Substitutions in a minibinder against a bacterial glyoxalase family protein

Our target is a bacterial glyoxalase/bleomycin resistance protein/dioxygenase.

Target sequence: MKRFHVHMSVENLQENIRFYSALFGVEPTVTKNDYAKWMLDDPYINFAISATGAKPGLDHVGIQVDSDEALNEMNDRLVRADVPASEQKNAQCCYASSNKYWTVDPQGIAWEAFHSLKTIPIFGKDTSIPAKSESCCAG

Starting minibinder sequence: QHPPPTPRSRREILRWLEVGLRRYREEGSQTGLDLVRQAYDLAVKYGLDVDDVEARIAAAGIPLDQ

This is the structural model for those sequences.
């Protein structure tokens, strides 16, 4: 089973919690100072909002899967279609860790395919990229 | 999982880098940073213009060390 994912960046968290709770008819499944999430069964959606200073609007969309096997199957379809992919294991964002792949559609919209692993107590923002060593010290 | 890069795949990796850099610089988006990370990892894996890619990442104000 695959759940559609939407992530909106917002300026006013509480105003948007009020709006989307009314729209969906339920309170958020998760609420933090800078984040809220509705995990809905009808529609089957993972709808998230964040108030972290990013430009307001649609941040990305995605497909949440329930296993690494399902994630690998999706990745294999992309690879067969000559869409490059690199798995990010235990990526930390949005109060969760996940295995994921990113792709960018022809319009520039970011798509996330991910398997959520566990909740974490922090939003999980990065400000740097680890430099790659010239050679793998290869375990 | 990854075949050797075709010319199309190489263009896509570099396009993702550009989209990610723009999203980070102009929008403050963590998604932008994740796209840059994926593009960088693939560029390193396949040896695709790594020095240029690193220079572009640094020029966007993203440190390459932790």

All the structures and effects we discuss are computed, not measured in an experiment.

We begin with Gln30→Arg/Thr31→Ser/Gln38→Asn, in the binder's second helix. Gln30 hydrogen-bonds to the backbone of target Asp126, Thr31 to target Asp59 and His60, and Gln38 to the backbone of target Trp102. Predicted affinity decreases, so the starting design remains our template, the best design so far. Arg30 only grazes the target, Ser31 loses the His60 bond, and Asn38 loses the Trp102 bond. Any of these lost bonds could contribute.

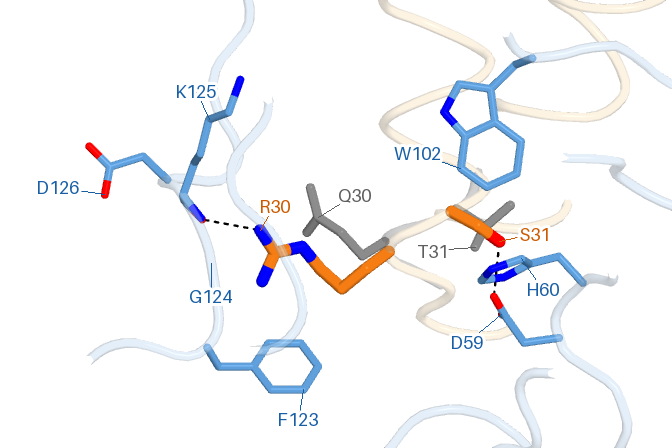
Thr31→Ser and Gln30→Arg, with old side chains in gray, new ones in orange, and target residues, including Asp59, His60 and Asp126, in blue. The close-ups each come from a single predicted structure, whose polar contacts are dashed; the text counts only contacts that most of the models share.

Next is Val19→Leu/Arg23→Leu/Leu33→Tyr. In the first helix, Val19 rests on target Val104 and Arg23 forms a salt bridge with target Asp59; in the second, Leu33 touches target Asp126 and Ile129. The predicted effect is strongly negative. No reliable binding arrangement emerges, so we can only suspect the removed charge or crowding by larger side chains.

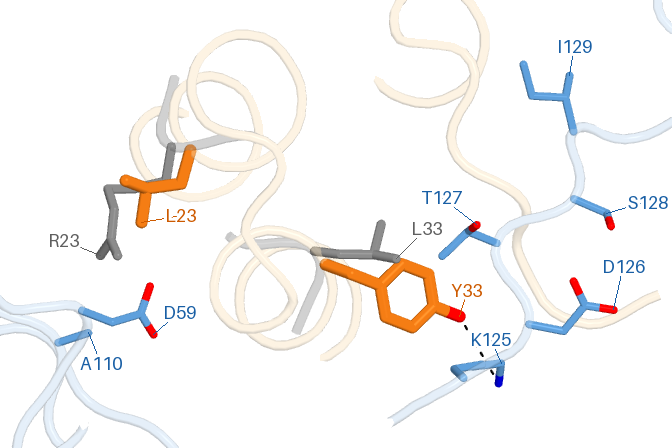
Leu33→Tyr and Arg23→Leu, with target Asp59, Asp126 and Ile129.

In Arg8→Ala/Gln38→Asn, we replace a first-helix arginine lying against target Asp82, along with the glutamine bonded to target Trp102. Predicted affinity decreases. Ala8 makes no lasting contact, and Asn38 again touches the tryptophan without bonding to its backbone. Asparagine is one methylene shorter than glutamine and probably cannot reach, though neither mutant isolates that cost.

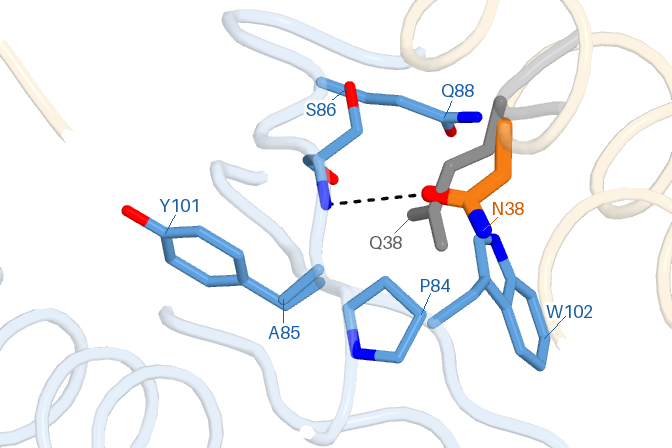
Gln38→Asn, with target Ser86, Tyr101 and Trp102.

Now consider Arg8→Lys/Val19→Tyr/Asp41→Lys. Arg8 and Val19 touch target Asp82 and Val104, while Asp41, in the second helix, pairs with target Lys132. Predicted affinity decreases sharply, and the binder cannot be placed with confidence. Tyrosine may be too bulky for the valine's site, and Lys41 may repel the target lysine.

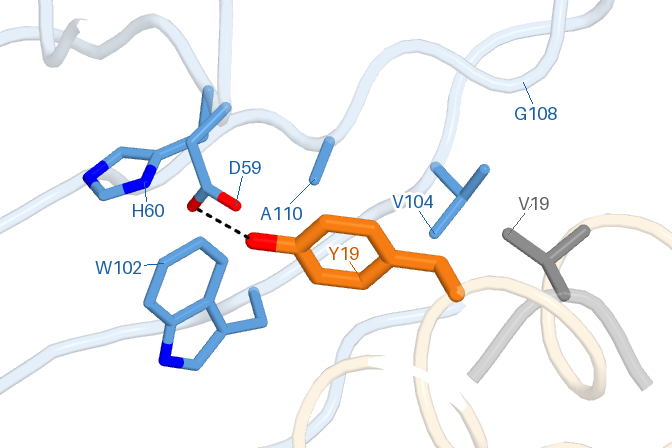
Val19→Tyr, with target Trp102, Val104 and Gly108.

Trp16→Met/Leu35→Ile changes a hydrophobic residue in each of the first two helices. Trp16 lies against target Val83, Pro84, Thr103 and Val104, and Leu35 against target Trp102 and Val104. Predicted affinity increases, and this mutant becomes the template. Met16 makes only light contact, while Ile35 keeps the leucine's partners and adds target Ala110. Binder Gln38 gains contact with target Tyr101 and a bond to the backbone of target Ser86. Perhaps the pair lets the second helix settle more snugly, but we cannot divide the credit.

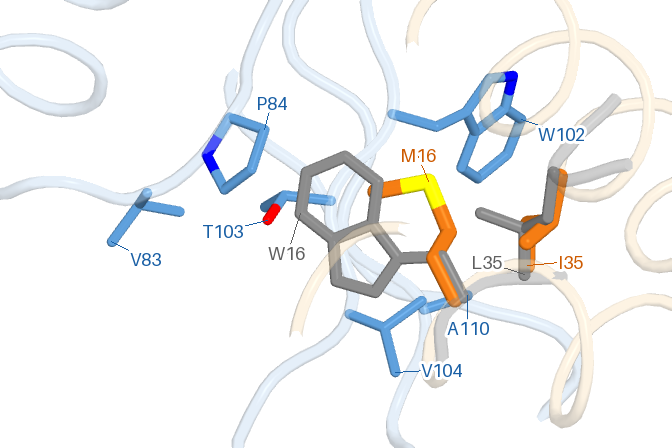
Trp16→Met and Leu35→Ile, with target Pro84, Trp102, Val104 and Ala110.

On this template comes Ser9→Arg/Thr31→Asn/Arg37→Ile. Ser9, in the first helix, brushes target Asp82 and Pro84. In the second, Thr31 bonds to target Asp59 and His60, and Arg37 bonds to the backbone of target Ser128 while touching Ile129 and Pro130. The predicted effect is negative. Arg9 gains a salt bridge to Asp82 and Asn31 keeps the threonine's bonds, but Ile37 holds only Ile129, and binder Ile35 loses target Val104 and Ala110. These losses seem to outweigh the new charge pair.

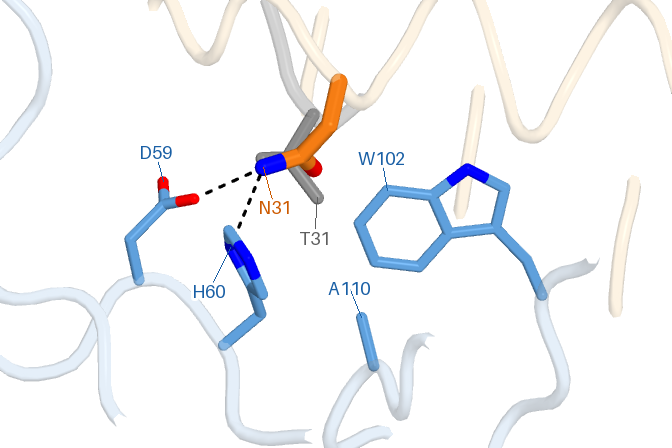
Thr31→Asn, with target Asp59, His60 and Trp102.

Thr31→Asn/Leu64→Val combines the same substitution beside target Asp59 and His60 with one in the binder's tail, where Leu64 touches target Ile129. Predicted affinity decreases. Asn31 again preserves its bonds, but Val64 has no stable contact, and binder Arg15 loses its bonds to the backbone of target Val104 and Asp105. Valine may be too short here, although a cost from the asparagine remains possible.

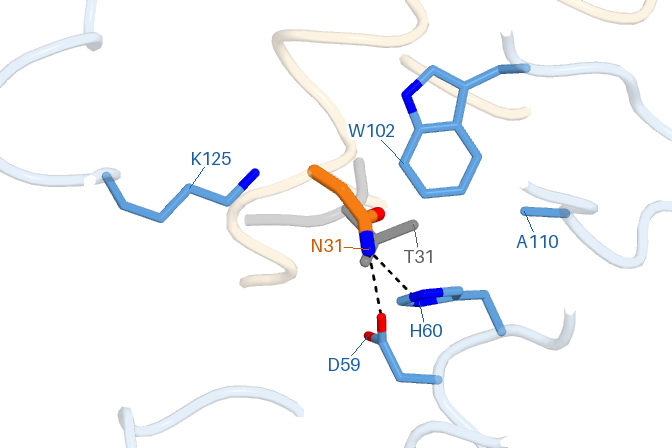
Thr31→Asn, with target Asp59, His60, Trp102 and Lys125.

With Met16→Leu/Tyr46→Phe, we change the methionine that skims target Pro84 and Trp102 through Val104, and a second-helix tyrosine resting on Pro84. Predicted affinity is essentially unchanged, and the template stays. Leu16 sits against Val104, while Phe46 only grazes Pro84. Small gains and losses in packing may cancel.

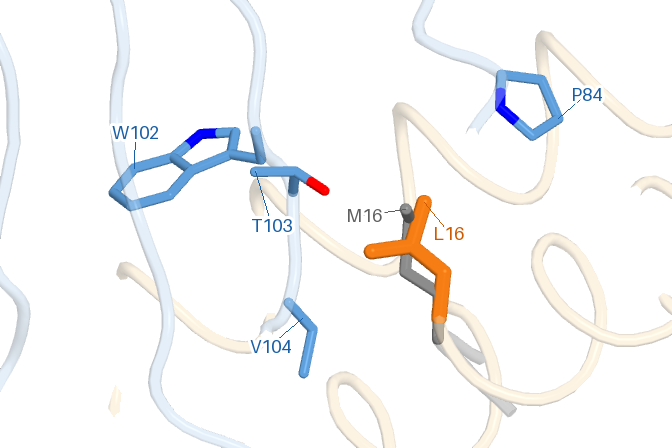
Met16→Leu, with target Pro84, Trp102, Thr103 and Val104.

Take Ser9→Pro/Ile35→Thr. Ser9 lightly touches target Asp82 and Pro84, and Ile35 nestles among target Trp102, Val104 and Ala110. Here the predicted effect is negative. Pro9 touches much as serine did, but Thr35 loses the tryptophan and scarcely meets the other two. A hydroxyl probably suits this nonpolar patch poorly, and proline could also disturb the first helix.

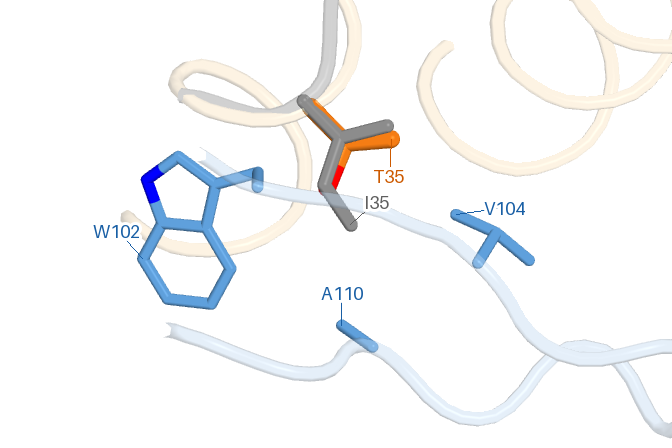
Ile35→Thr, with target Trp102, Val104 and Ala110.

Val19→Gly/Ile62→Arg replaces the valine on target Val104 and a tail isoleucine on target Ile129. We see a large decrease in predicted affinity. Neither new residue keeps a steady contact, and binder Val36 also loses Ile129. The likely cause is lost hydrophobic packing at both sites, perhaps compounded by glycine's tendency to loosen helices.

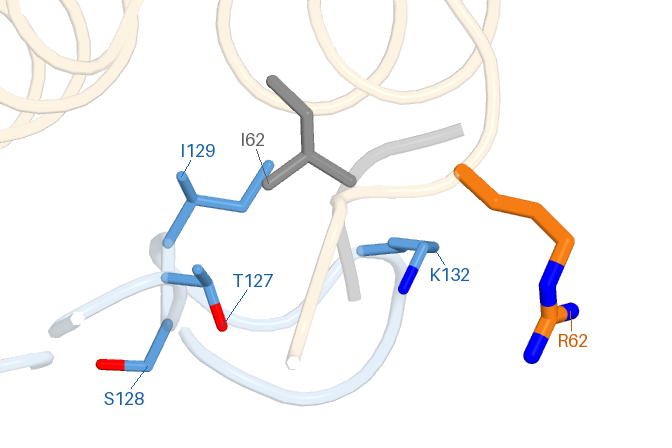
Ile62→Arg, with target Thr127, Ser128, Ile129 and Lys132.

Our next mutant is Ile13→Asn/Asp65→Leu. Ile13, in the first helix, touches target Pro84. Asp65, in the tail, hydrogen-bonds to target Ser128 and pairs backbone to backbone with target Ile129 and Ala131. The predicted effect is about neutral, so we keep the template. Asn13 still touches Pro84, and Leu65 trades the Ser128 bond for packing while retaining the backbone pairing. That pairing needs no particular side chain, which may explain the tolerance.

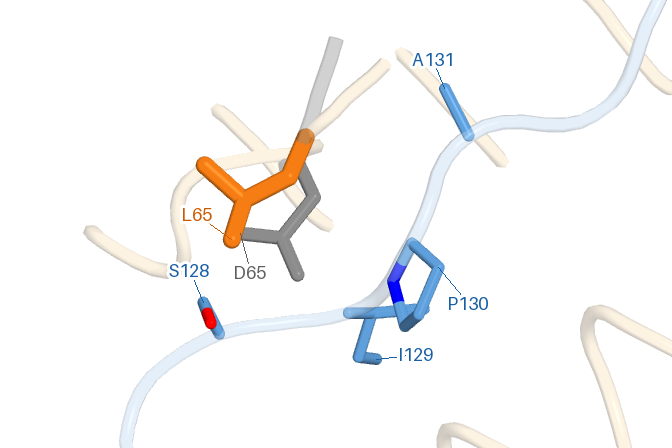
Asp65→Leu, with target Ser128, Ile129, Pro130 and Ala131.

Now we have Gln30→Lys/Leu42→Asp/Leu64→Phe. Gln30 brushes target Cys93, Lys125 and Asp126; Leu42, in the second helix, covers target Pro84, Ala85 and Ser86; and Leu64 touches target Ile129. The predicted effect is positive, and all three substitutions enter the template. Lys30 lies against target Phe123, and Phe64 keeps Ile129. Asp42 still touches Pro84 and now hydrogen-bonds to both the backbone and side chain of Ser86. A carboxylate suits a serine's amide and hydroxyl donors, so this is a plausible source of the gain, though it is not tested alone.

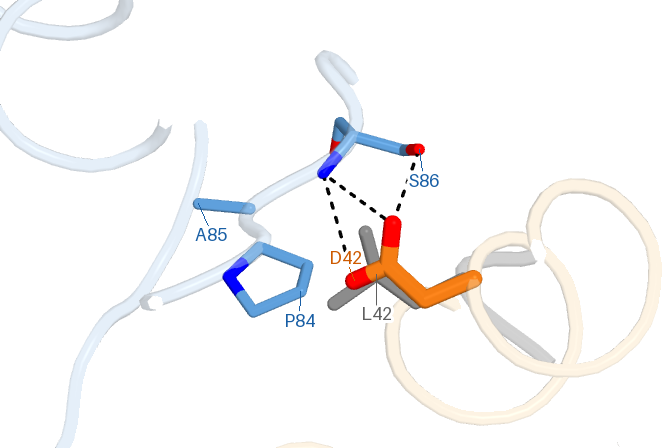
Leu42→Asp, with target Pro84, Ala85 and Ser86.

Val19→Gly/Asp42→Asn alters that partner of target Ser86, together with the valine on target Val104. Predicted affinity decreases steeply. Gly19 loses the contact, and Asn42 bonds to the serine's side chain but no longer to its backbone. Since the earlier glycine mutant fares similarly, the missing valine may account for much of the loss.

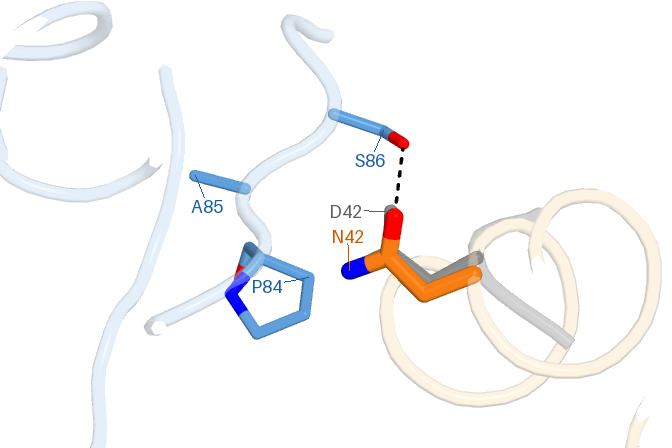
Asp42→Asn, with target Pro84, Ala85 and Ser86.

In Val19→Met/Glu27→Gln/Asp42→Met, the same partners of target Val104 and Ser86 change, as does Glu27, which ends the first helix and pairs with the backbone of target Lys55. The predicted effect is large and negative. Gln27 keeps its contacts, and Met19 touches target Val104 and Gly108, while Met42 packs without hydrogen bonds. Those bonds may matter, but leucine also lacks them in earlier templates, so a poor fit at position 19 is suspect too.

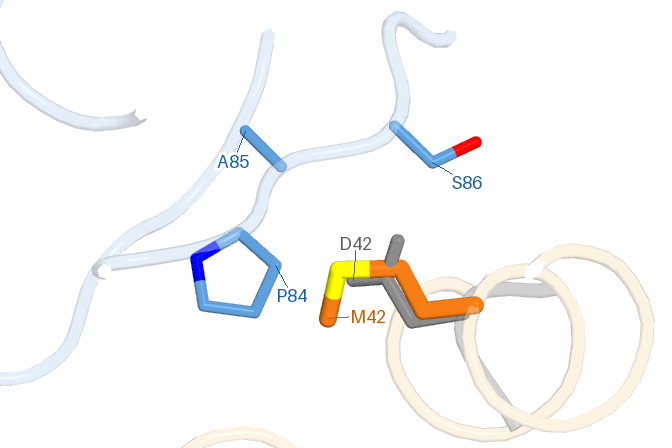
Asp42→Met, with target Pro84, Ala85 and Ser86.

Consider Leu33→Thr/Arg37→Lys. In this template, Leu33 touches target Thr127, while Arg37 forms a salt bridge with target Asp126, bonds to the Ser128 backbone, and lies along Ile129 and Pro130. Predicted affinity holds about level, and the template is retained. Thr33 keeps Thr127, and Lys37 lies against target Thr127, Ile129 and Pro130 without either polar interaction. Set beside the earlier isoleucine, this suggests that a long, positive side chain may be enough here.

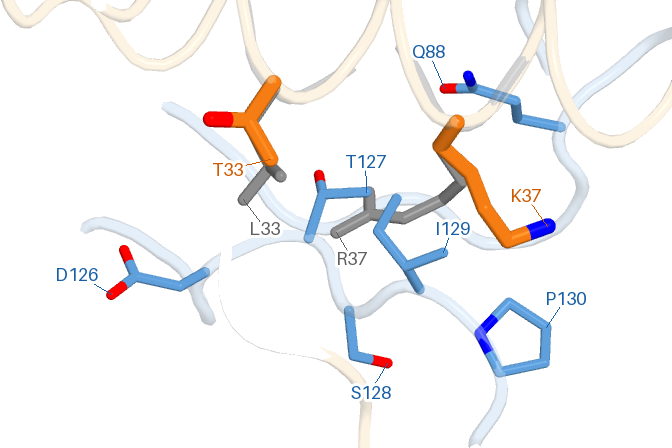
Arg37→Lys and Leu33→Thr, with target Asp126 through Pro130.

Gln38→Tyr/Glu54→Trp introduces aromatic rings. Gln38 bonds to the backbone of target Trp102 amid Ala85, Ser86 and Tyr101, and Glu54, in the binder's third helix, touches target Lys132. Predicted affinity decreases greatly. Tyr38 bonds instead to the backbone of target Pro84 and Ser86, and Trp54 touches target Ala131 and Lys132. The contacts do not readily explain so large a drop, although the Trp102 bond is missing, as it is with asparagine.

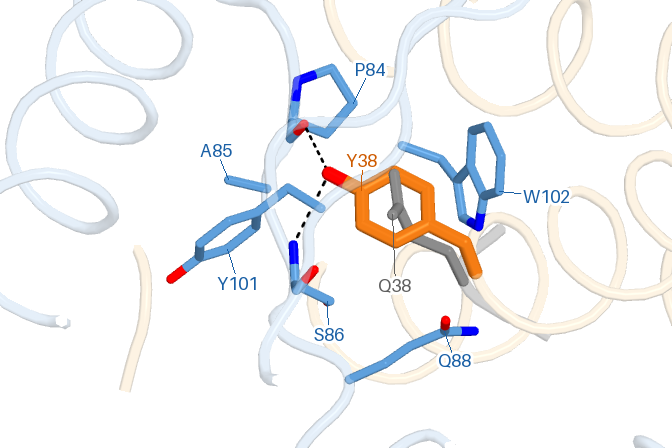
Gln38→Tyr, with target Pro84, Ser86, Tyr101 and Trp102.

We turn to Asp34→Phe/Tyr46→Met/Pro63→Asn. Asp34, in the second helix, bonds to target Gln88, pairs with Lys100 and touches Trp102, though it sits near the like charge of target Asp126. Tyr46 touches target Pro84, and Pro63, in the tail, rests on target Ser128 and pairs with the Ile129 backbone. The predicted effect is strongly negative. Phe34 meets target Cys93 and Trp102 without polar bonds, Met46 and Asn63 lose steady contact, and binder Asp65 lets go of Ser128 and Ile129. Proline's rigidity may help align the tail, but all three substitutions could contribute.

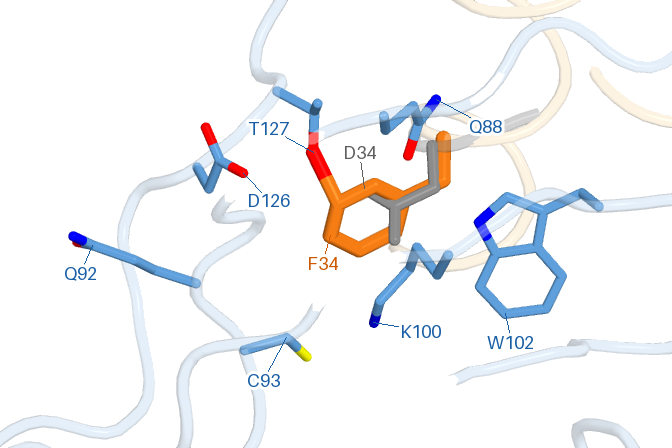
Asp34→Phe, with target Gln88, Cys93, Lys100 and Trp102.

The best design overall therefore carries Trp16→Met/Gln30→Lys/Leu35→Ile/Leu42→Asp/Leu64→Phe. Its predicted affinity is far higher than that of the starting design, and its interface is modelled with confidence.

Final sequence: QHPPPTPRSRREILRMLEVGLRRYREEGSKTGLDIVRQAYDDAVKYGLDVDDVEARIAAAGIPFDQ

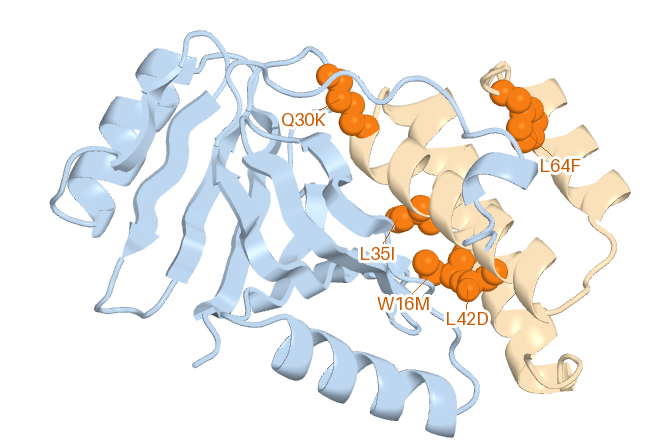
The whole final complex, with the target in pale blue, the binder in pale orange, and side chains that differ from the start as orange spheres.

So what does this target want from a binder? Our substitutions always come in groups, so each preference is an inference. Against target Trp102 and Val104, the predictions favor moderately sized nonpolar side chains: methionine or leucine at binder position 16, valine at 19 and isoleucine at 35. Around that patch they favor well-placed polar groups, with binder Arg23 and Thr31 at target Asp59, binder Asp34 at target Lys100, binder Gln38 reaching the target's Trp102 backbone, and binder Asp42 accepting bonds from target Ser86.

Along the target loop around Ile129, the predictions favor arginine or lysine at binder position 37 and a tail with sizeable hydrophobic residues at 62 and 64 flanking Pro63. Lysine at 30 accompanies a predicted gain, while positions 13, 33 and 65 appear more forgiving. The predictions argue against shortening or enlarging Gln38, putting a polar residue at 35, or stripping the tail of its packing. Most consistently, they argue against replacing binder Val19, since every mutant that does so, with a smaller residue or a larger one, shows a large decrease in predicted affinity.